User: How can a binder grip a surface where charged side chains are mixed with polar backbone groups, all of which could pair with water instead? The target is a TfoX C-terminal domain-containing protein from Alphaproteobacteria, and the binder is a nanobody.

Target sequence: MSDLETLPNIGKVLARRLQTAGIGSSAELRRLGDAAAFRRLRAVLPDDACVSTRLALAGAVRGVRWHDLDPALRQKLAAEAKAPS

Starting nanobody: EVQLVESGGGLVQPGGSLTLSCAASGFTSSIIVMAWYRQAPGKKRELVAGVSSSGSTTYMDSVKGRFTISRDNAKNSVYLQMNSLRAEDTAVYYCAARHVHNDDELYWGQGTLVTVSS

Predicted starting complex, target first:
């Protein structure tokens, strides 16, 4: 089992999806960053690339629960995740 | 009812050591992650260290090499050995746990204060 699940907002399902997208550790996720991780996930698993996933990754990289992200950032990221890419 | 009880906080000088302990009770299913978070004044609660049921660990960068998280699955307990403490480690430290049926929701303890000052 990877250490991805020790990060906030990342449960078993999201950890498995990250591994499928080639992101297998908390260190790799932090190095890549949440925006790039989301783009890779969207490219590999487009049906799983939703608003909740975008916010989960933003919180995980920052070490916080997604509810604790700045409200303006949450709104920006939610809008970006809904936009066609 | 799920409860997490922290202990081990206190006042310590820079360079000192403390061990935090957290005992979990009332869980009816497996605890898949136990972790320590901290909250300094005016800041958001942030992950310090986490450990999975299989023993996989992660640490925030500023504590790596100084802090060690460990877990006793038989006792549903998690520990944080904090060495080489610095003033910036001053915070309320919270124990957190996640069980198998709650994919991203954490249960929280009440917190234990760690103060590092000369």
């Amino acid at each position: 089992m990877s250490d991805l699940e020790t990060l906030p907002n990342i449960g078993k399902v999201l950890a498995r999806r990250l591994q499928t997208a080639g992101i297998g550790s908390s260190a790799e996720l932090r190095r890549l960053g949440d925006a790039a991780a989301f783009r890779r996930l969207r490219a590999v698993l487009p049906d799983d690339a939703c608003v909740s996933t975008r916010l989960a990754l933003a919180g995980a990289v920052r070490g916080v629960r997604w509810h604790d992200l700045d409200p303006a950032l949450r709104q920006k990221l939610a809008a970006e995740a809904k936009a066609p890419s | 009812e799920v409860q997490l009880v922290e202990s081990g906080g206190g006042l310590v000088q820079p360079g000192g050591s403390l061990t935090l302990s957290c005992a979990a009770s009332g869980f009816t299913s497996s605890i898949i992650v136990m972790a320590w978070y901290r909250q300094a004044p005016g800041k958001k609660r942030e992950l310090v260290a986490g450990v999975s049921s299989s023993g996989s660990t992660t640490y925030m960068d500023s504590v790596k090499g100084r802090f060690t998280i460990s877990r006793d699955n038989a006792k549903n307990s998690v520990y944080l050995q904090m060495n080489s403490l610095r003033a910036e480690d001053t915070a309320v430290y919270y124990c957190a746990a996640r069980h198998v049926h709650n994919d991203d929701e954490l249960y929280w303890g009440q917190g234990t204060l760690v103060t590092v000052s000369s």

Advisor: Polar groups that lose their water need new partners, so shape and chemistry must match across the site's helices and loops. All structures and binding outcomes here are predictions from modeled complexes, with nothing measured. Residues are numbered sequentially along each chain, without an antibody scheme. Each mutant is compared with the current lead, initially the starting nanobody.

User: What does E105→S in the nanobody's CDR3 do?

Advisor: It is predicted to diminish binding sharply. E105 has no stable contact with the target, yet the serine mutant cannot be placed reliably. The glutamate might support the loop's shape or the charge balance, but the contacts do not explain the loss.

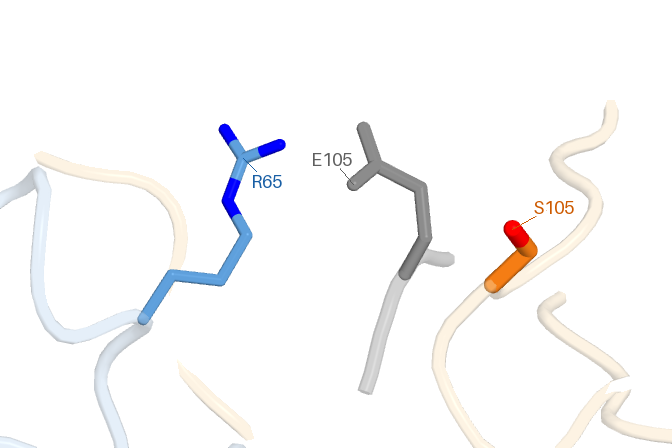
E105→S is shown with target R65, with the old side chain gray, the new one orange and target residues blue. Here and below, any dashes link polar atoms that lie close in one sampled model; the text goes by what most predictions agree on, which may be fewer bonds.

User: And V33→A in CDR1?

Advisor: This mutant ranks far worse. The binder's V33 rests against E5 and T6 on a target helix, and with alanine no dependable arrangement emerges. Removing two methyl groups probably leaves too little side chain to reach that surface.

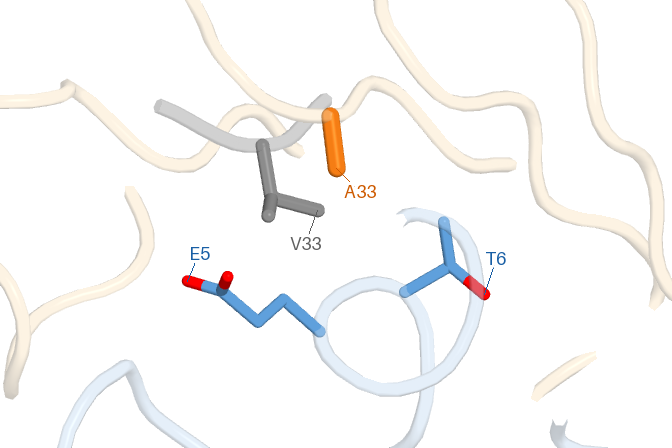
V33→A is shown with target E5 and T6.

User: How does D103→L in CDR3 fare?

Advisor: Predicted binding falls steeply. D103 lies against target G11 and hydrogen-bonds to the backbone of target K12, whereas the leucine mutant has no clear docking position. Leucine is roughly similar in shape but has no side-chain oxygen, so losing that bond is a plausible cause.

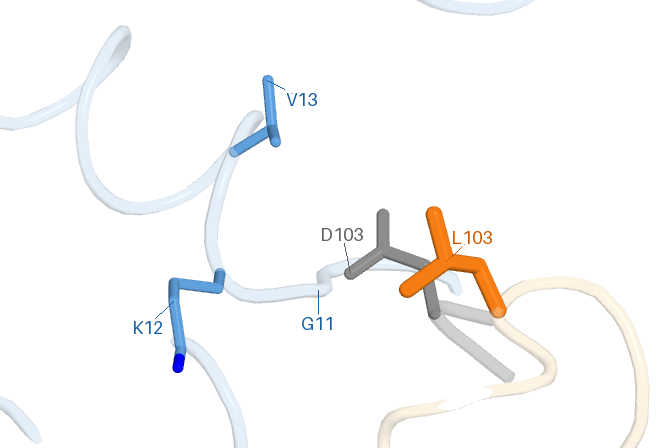
D103→L is overlaid on the lead's pose beside target G11, K12 and V13.

User: What about T58→Y in CDR2?

Advisor: It ranks much worse than the current lead. Threonine touches target T6 and hydrogen-bonds to target S26. Tyrosine also has a hydroxyl, but holds it much farther out on a bulky ring, which may explain why the modeled complex becomes uncertain.

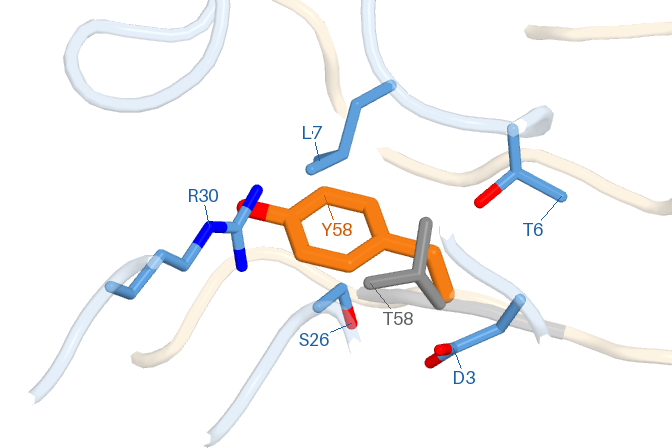
T58→Y is overlaid on the lead's pose among target D3, T6, L7, S26 and R30.

User: What happens with D103→G?

Advisor: Glycine is predicted to diminish binding greatly, and leaves no trustworthy placement. It has no side chain to take over aspartate's contacts with target G11 and K12, and it may loosen CDR3. Since both glycine and leucine do badly, crowding alone is an unlikely explanation at this position.

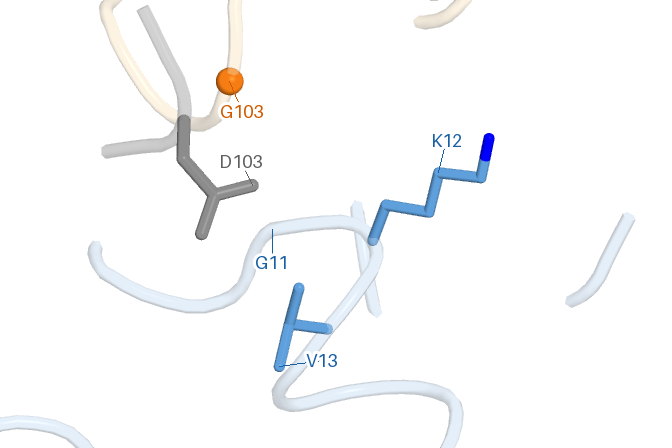
D103→G appears with target G11, K12 and V13.

User: Where does R98→Y in CDR3 rank?

Advisor: Far worse than the lead. Arginine donates hydrogen bonds to the target backbone at E5 and I10, while the tyrosine mutant finds no convincing fit. A rigid, neutral ring probably cannot serve those carbonyl oxygens as a flexible, positive side chain does.

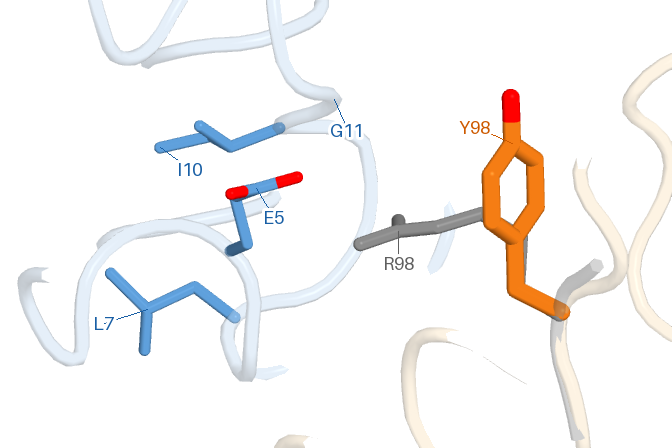
R98→Y is superimposed on the lead's pose with target E5, L7, I10 and G11.

User: Suppose the charge is reversed with E105→R?

Advisor: Binding is expected to diminish severely. As with serine, the nanobody's placement becomes doubtful, although there is no persistent glutamate contact to lose. Both substitutions remove a negative charge, so a longer-range attraction, perhaps to target R65, is possible but unproven.

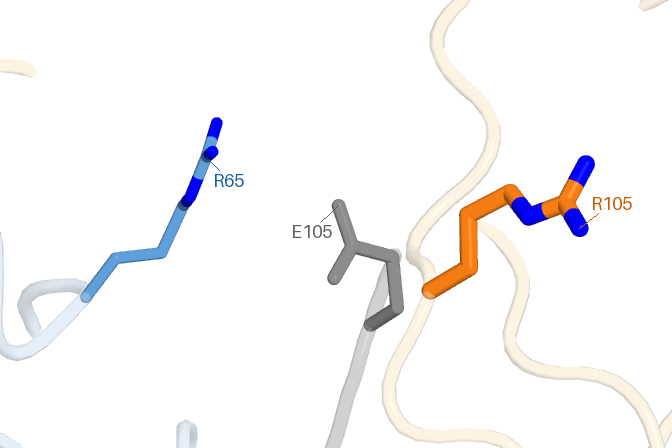
E105→R is drawn with target R65.

User: What does D104→Y in CDR3 do?

Advisor: The ranking is essentially unchanged, so the substitution is not carried forward. Aspartate sits against target N9, and tyrosine only grazes target N9 and G11. Tolerance of such a different side chain suggests that this position contributes little specific chemistry.

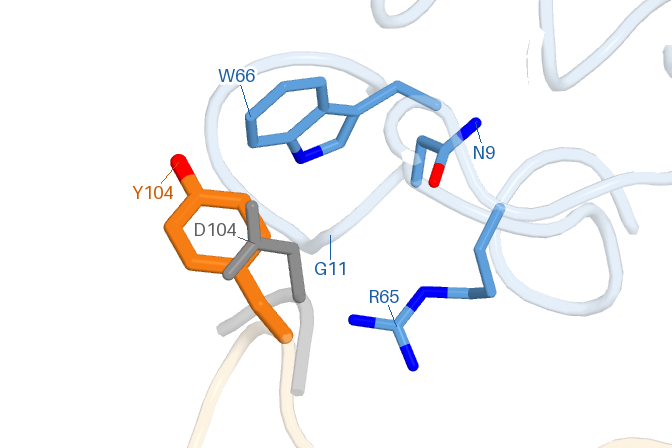
D104→Y is shown with target N9, G11, R65 and W66.

User: And R98→L?

Advisor: Leucine ranks far worse. Arginine's hydrogen bonds to the backbone of target E5 and I10 give way to an unresolved interface. Leucine offers hydrocarbon, as arginine's stem does, so the result points to the charged tip as the useful part.

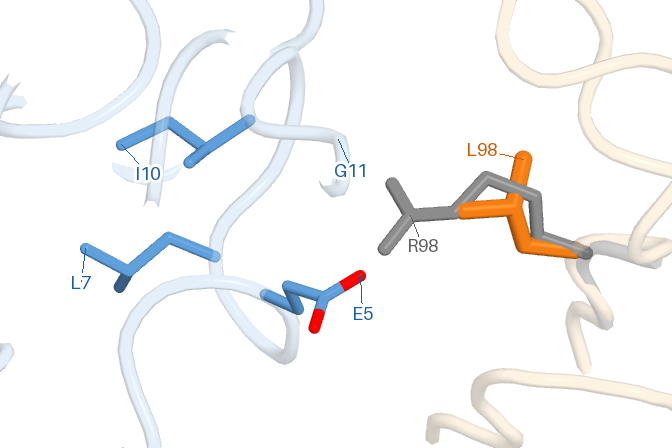
R98→L is overlaid on the lead's pose near target E5, L7, I10 and G11.

User: How about S56→Y in CDR2?

Advisor: A large drop in binding is predicted. Serine hydrogen-bonds to the backbone of target M1 and nestles against target D3, but the mutant has no well-defined position on the target. An aromatic ring may be too large to sit this close to the start of the target chain.

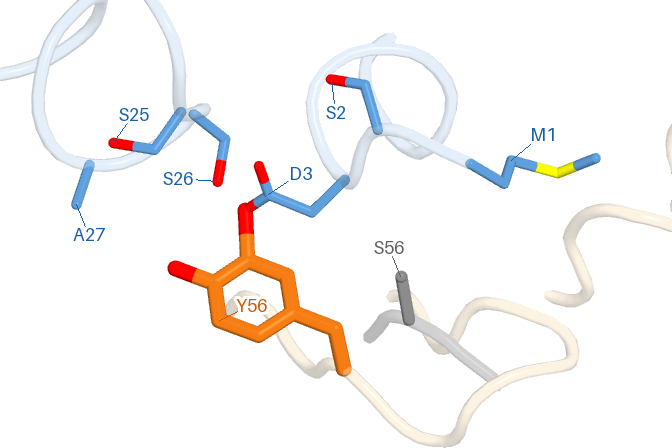
S56→Y appears with target M1, S2, D3, S25, S26 and A27.

User: What comes of D103→P?

Advisor: It ranks much worse, with no credible complex to inspect. Proline cannot reproduce aspartate's side-chain hydrogen bond to the target K12 backbone, a lack it shares with leucine and glycine. Its ring may also force a different bend on CDR3.

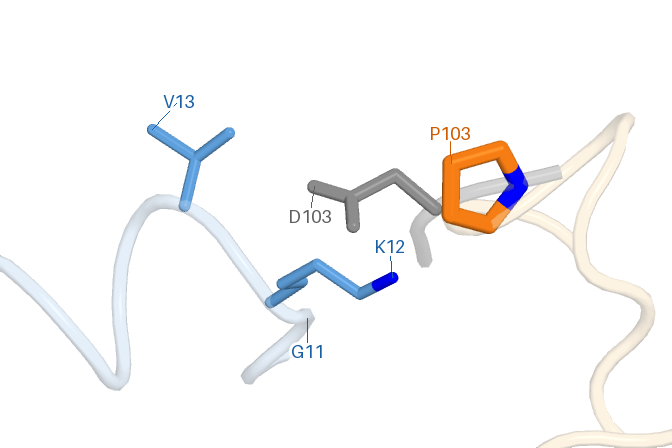
D103→P is superimposed on the lead's pose with target G11, K12 and V13.

User: What is the effect of V33→Y?

Advisor: It is predicted to diminish binding heavily. Valine's fit against target E5 and T6 is replaced by an uncertain docking. Taken with the alanine result, this suggests a narrow size preference, with alanine too small and tyrosine too large.

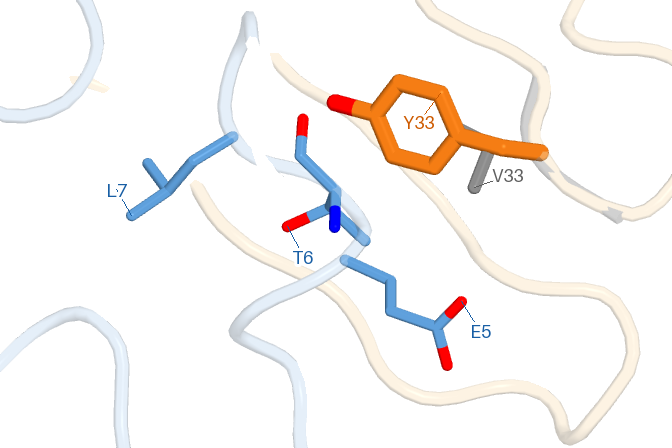
V33→Y is overlaid on the lead's pose beside target E5, T6 and L7.

User: And S54→M in CDR2?

Advisor: This mutant ranks far worse, leaving the starting nanobody as the current lead. Serine only brushes target M1, yet methionine prevents a reliable placement. The longer side chain might crowd the target or disturb CDR2, though so faint a contact explains little.

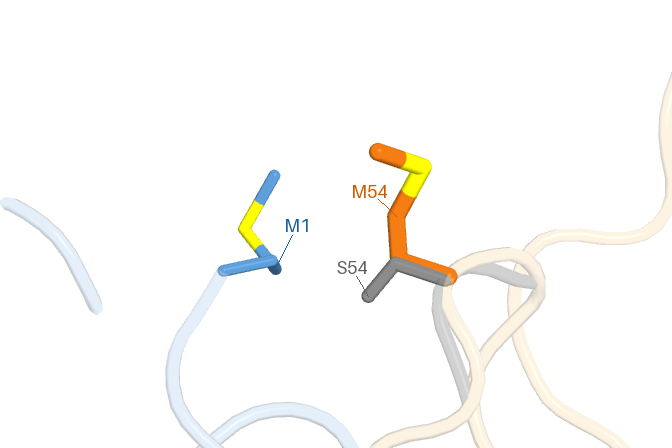
S54→M is laid onto the lead's pose with target M1.

User: How does I32→V in CDR1 compare?

Advisor: It is predicted to boost binding greatly, and this mutant becomes the current lead. Isoleucine makes only glancing contact with target E5, and valine just skims target M1. Elsewhere, the binder's R98 gains a salt bridge with target E5 and loses its hydrogen bond to the target I10 backbone. Trimming one carbon may let the loops settle differently, but valine's own contact does not account for the gain.

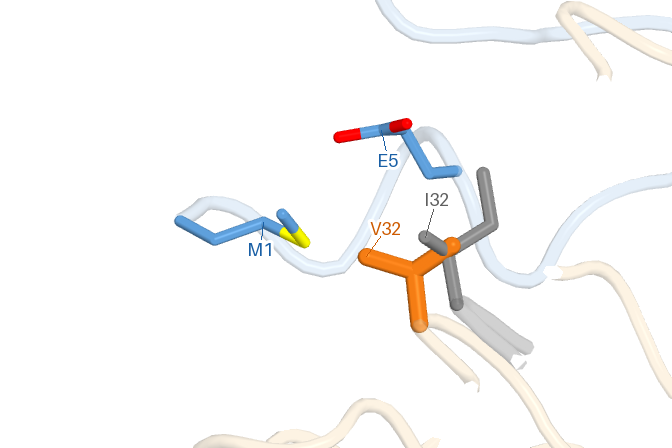
I32→V is shown with target M1 and E5.

User: With V32 in place, what does R98→K do?

Advisor: It ranks better, so the current lead now carries both V32 and K98. Lysine trades arginine's salt bridge with target E5 for hydrogen bonds to the backbone of target E5 and I10. Its compact ammonium group may fit between those carbonyls more easily than arginine's broad tip. The binder's D103 also gains contact with target K12, although it now lies near the like charge of target E5.

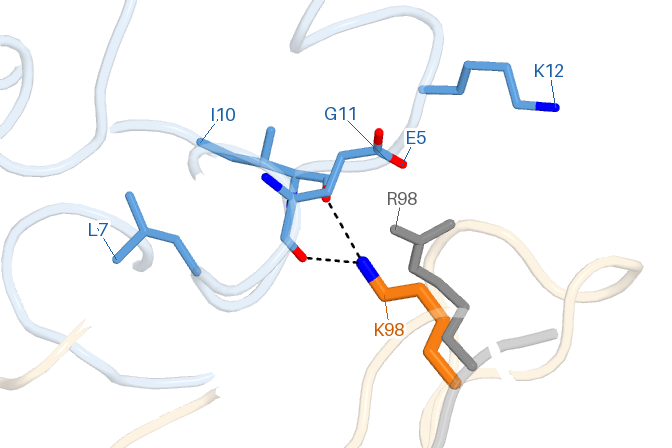
R98→K is drawn with target E5, L7, I10, G11 and K12.

User: What about K98→I on that lead?

Advisor: Predicted binding diminishes sharply, and lysine stays. Isoleucine's side chain cannot donate hydrogen bonds to target E5 and I10, and the mutant's orientation is left in doubt. Together with tyrosine and leucine, it suggests that this position needs a long, positively charged donor.

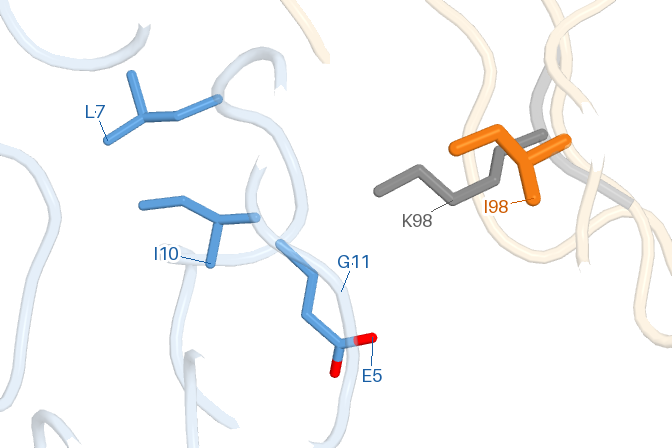
K98→I is overlaid on the lead's pose with target E5, L7, I10 and G11.

User: How does D103→S fare?

Advisor: It ranks about level with the current lead, which keeps D103. Serine preserves the hydrogen bond to the target K12 backbone, while shedding both the close fit against target G11 and K12 and the like-charge approach to target E5. Those changes may offset each other. Target K12 begins a helical stretch, where backbone NH groups often lack partners, so a small hydrogen-bond acceptor seems to matter more than charge. That also fits leucine, glycine and proline, though those substitutions belong to the starting background.

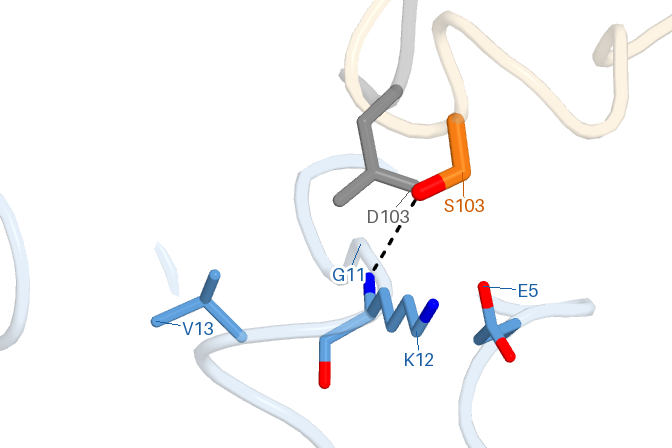
D103→S appears with target E5, G11, K12 and V13.

User: Which design ranks best overall?

Advisor: The nanobody carrying I32→V and R98→K. It ranks far better than the start, and its predicted interface is moderately confident.

Final sequence: EVQLVESGGGLVQPGGSLTLSCAASGFTSSIVVMAWYRQAPGKKRELVAGVSSSGSTTYMDSVKGRFTISRDNAKNSVYLQMNSLRAEDTAVYYCAAKHVHNDDELYWGQGTLVTVSS

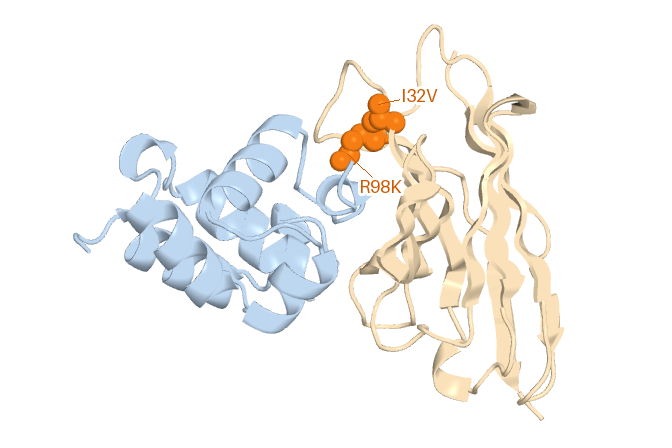
The whole final complex is shown with the target pale blue, the binder pale orange and the side chains from I32→V and R98→K as orange spheres.

User: What does this target want from a binder?

Advisor: The predictions favor side chains that pair with the target's backbone. Binder position 98 suits a flexible, positive donor for target E5 and I10, with lysine ahead of arginine. Position 103 suits a small acceptor for target K12, either aspartate or serine.

They also favor compact residues in CDR1 and CDR2: valine over isoleucine at 32, V33 against target E5 and T6, S56 against target D3, and T58 hydrogen-bonding to target T6 and S26.

Other modeled contacts extend the interface, though no substitution tests them. The binder's L47 lies against target L7, P8 and G63, with a backbone hydrogen bond to G63. Target R30 meets the binder's Y59 backbone and M60, and forms a salt bridge with the binder's D61. The binder's K44 and W108 rest against target D68 and R65, respectively.

The predictions argue against tyrosine at binder positions 33, 56 or 58, alanine at 33, methionine at 54, uncharged hydrophobic residues at 98, and losing the acceptor at 103. Position 104 tolerates tyrosine, whereas E105 is best kept even though it has no lasting partner on the target.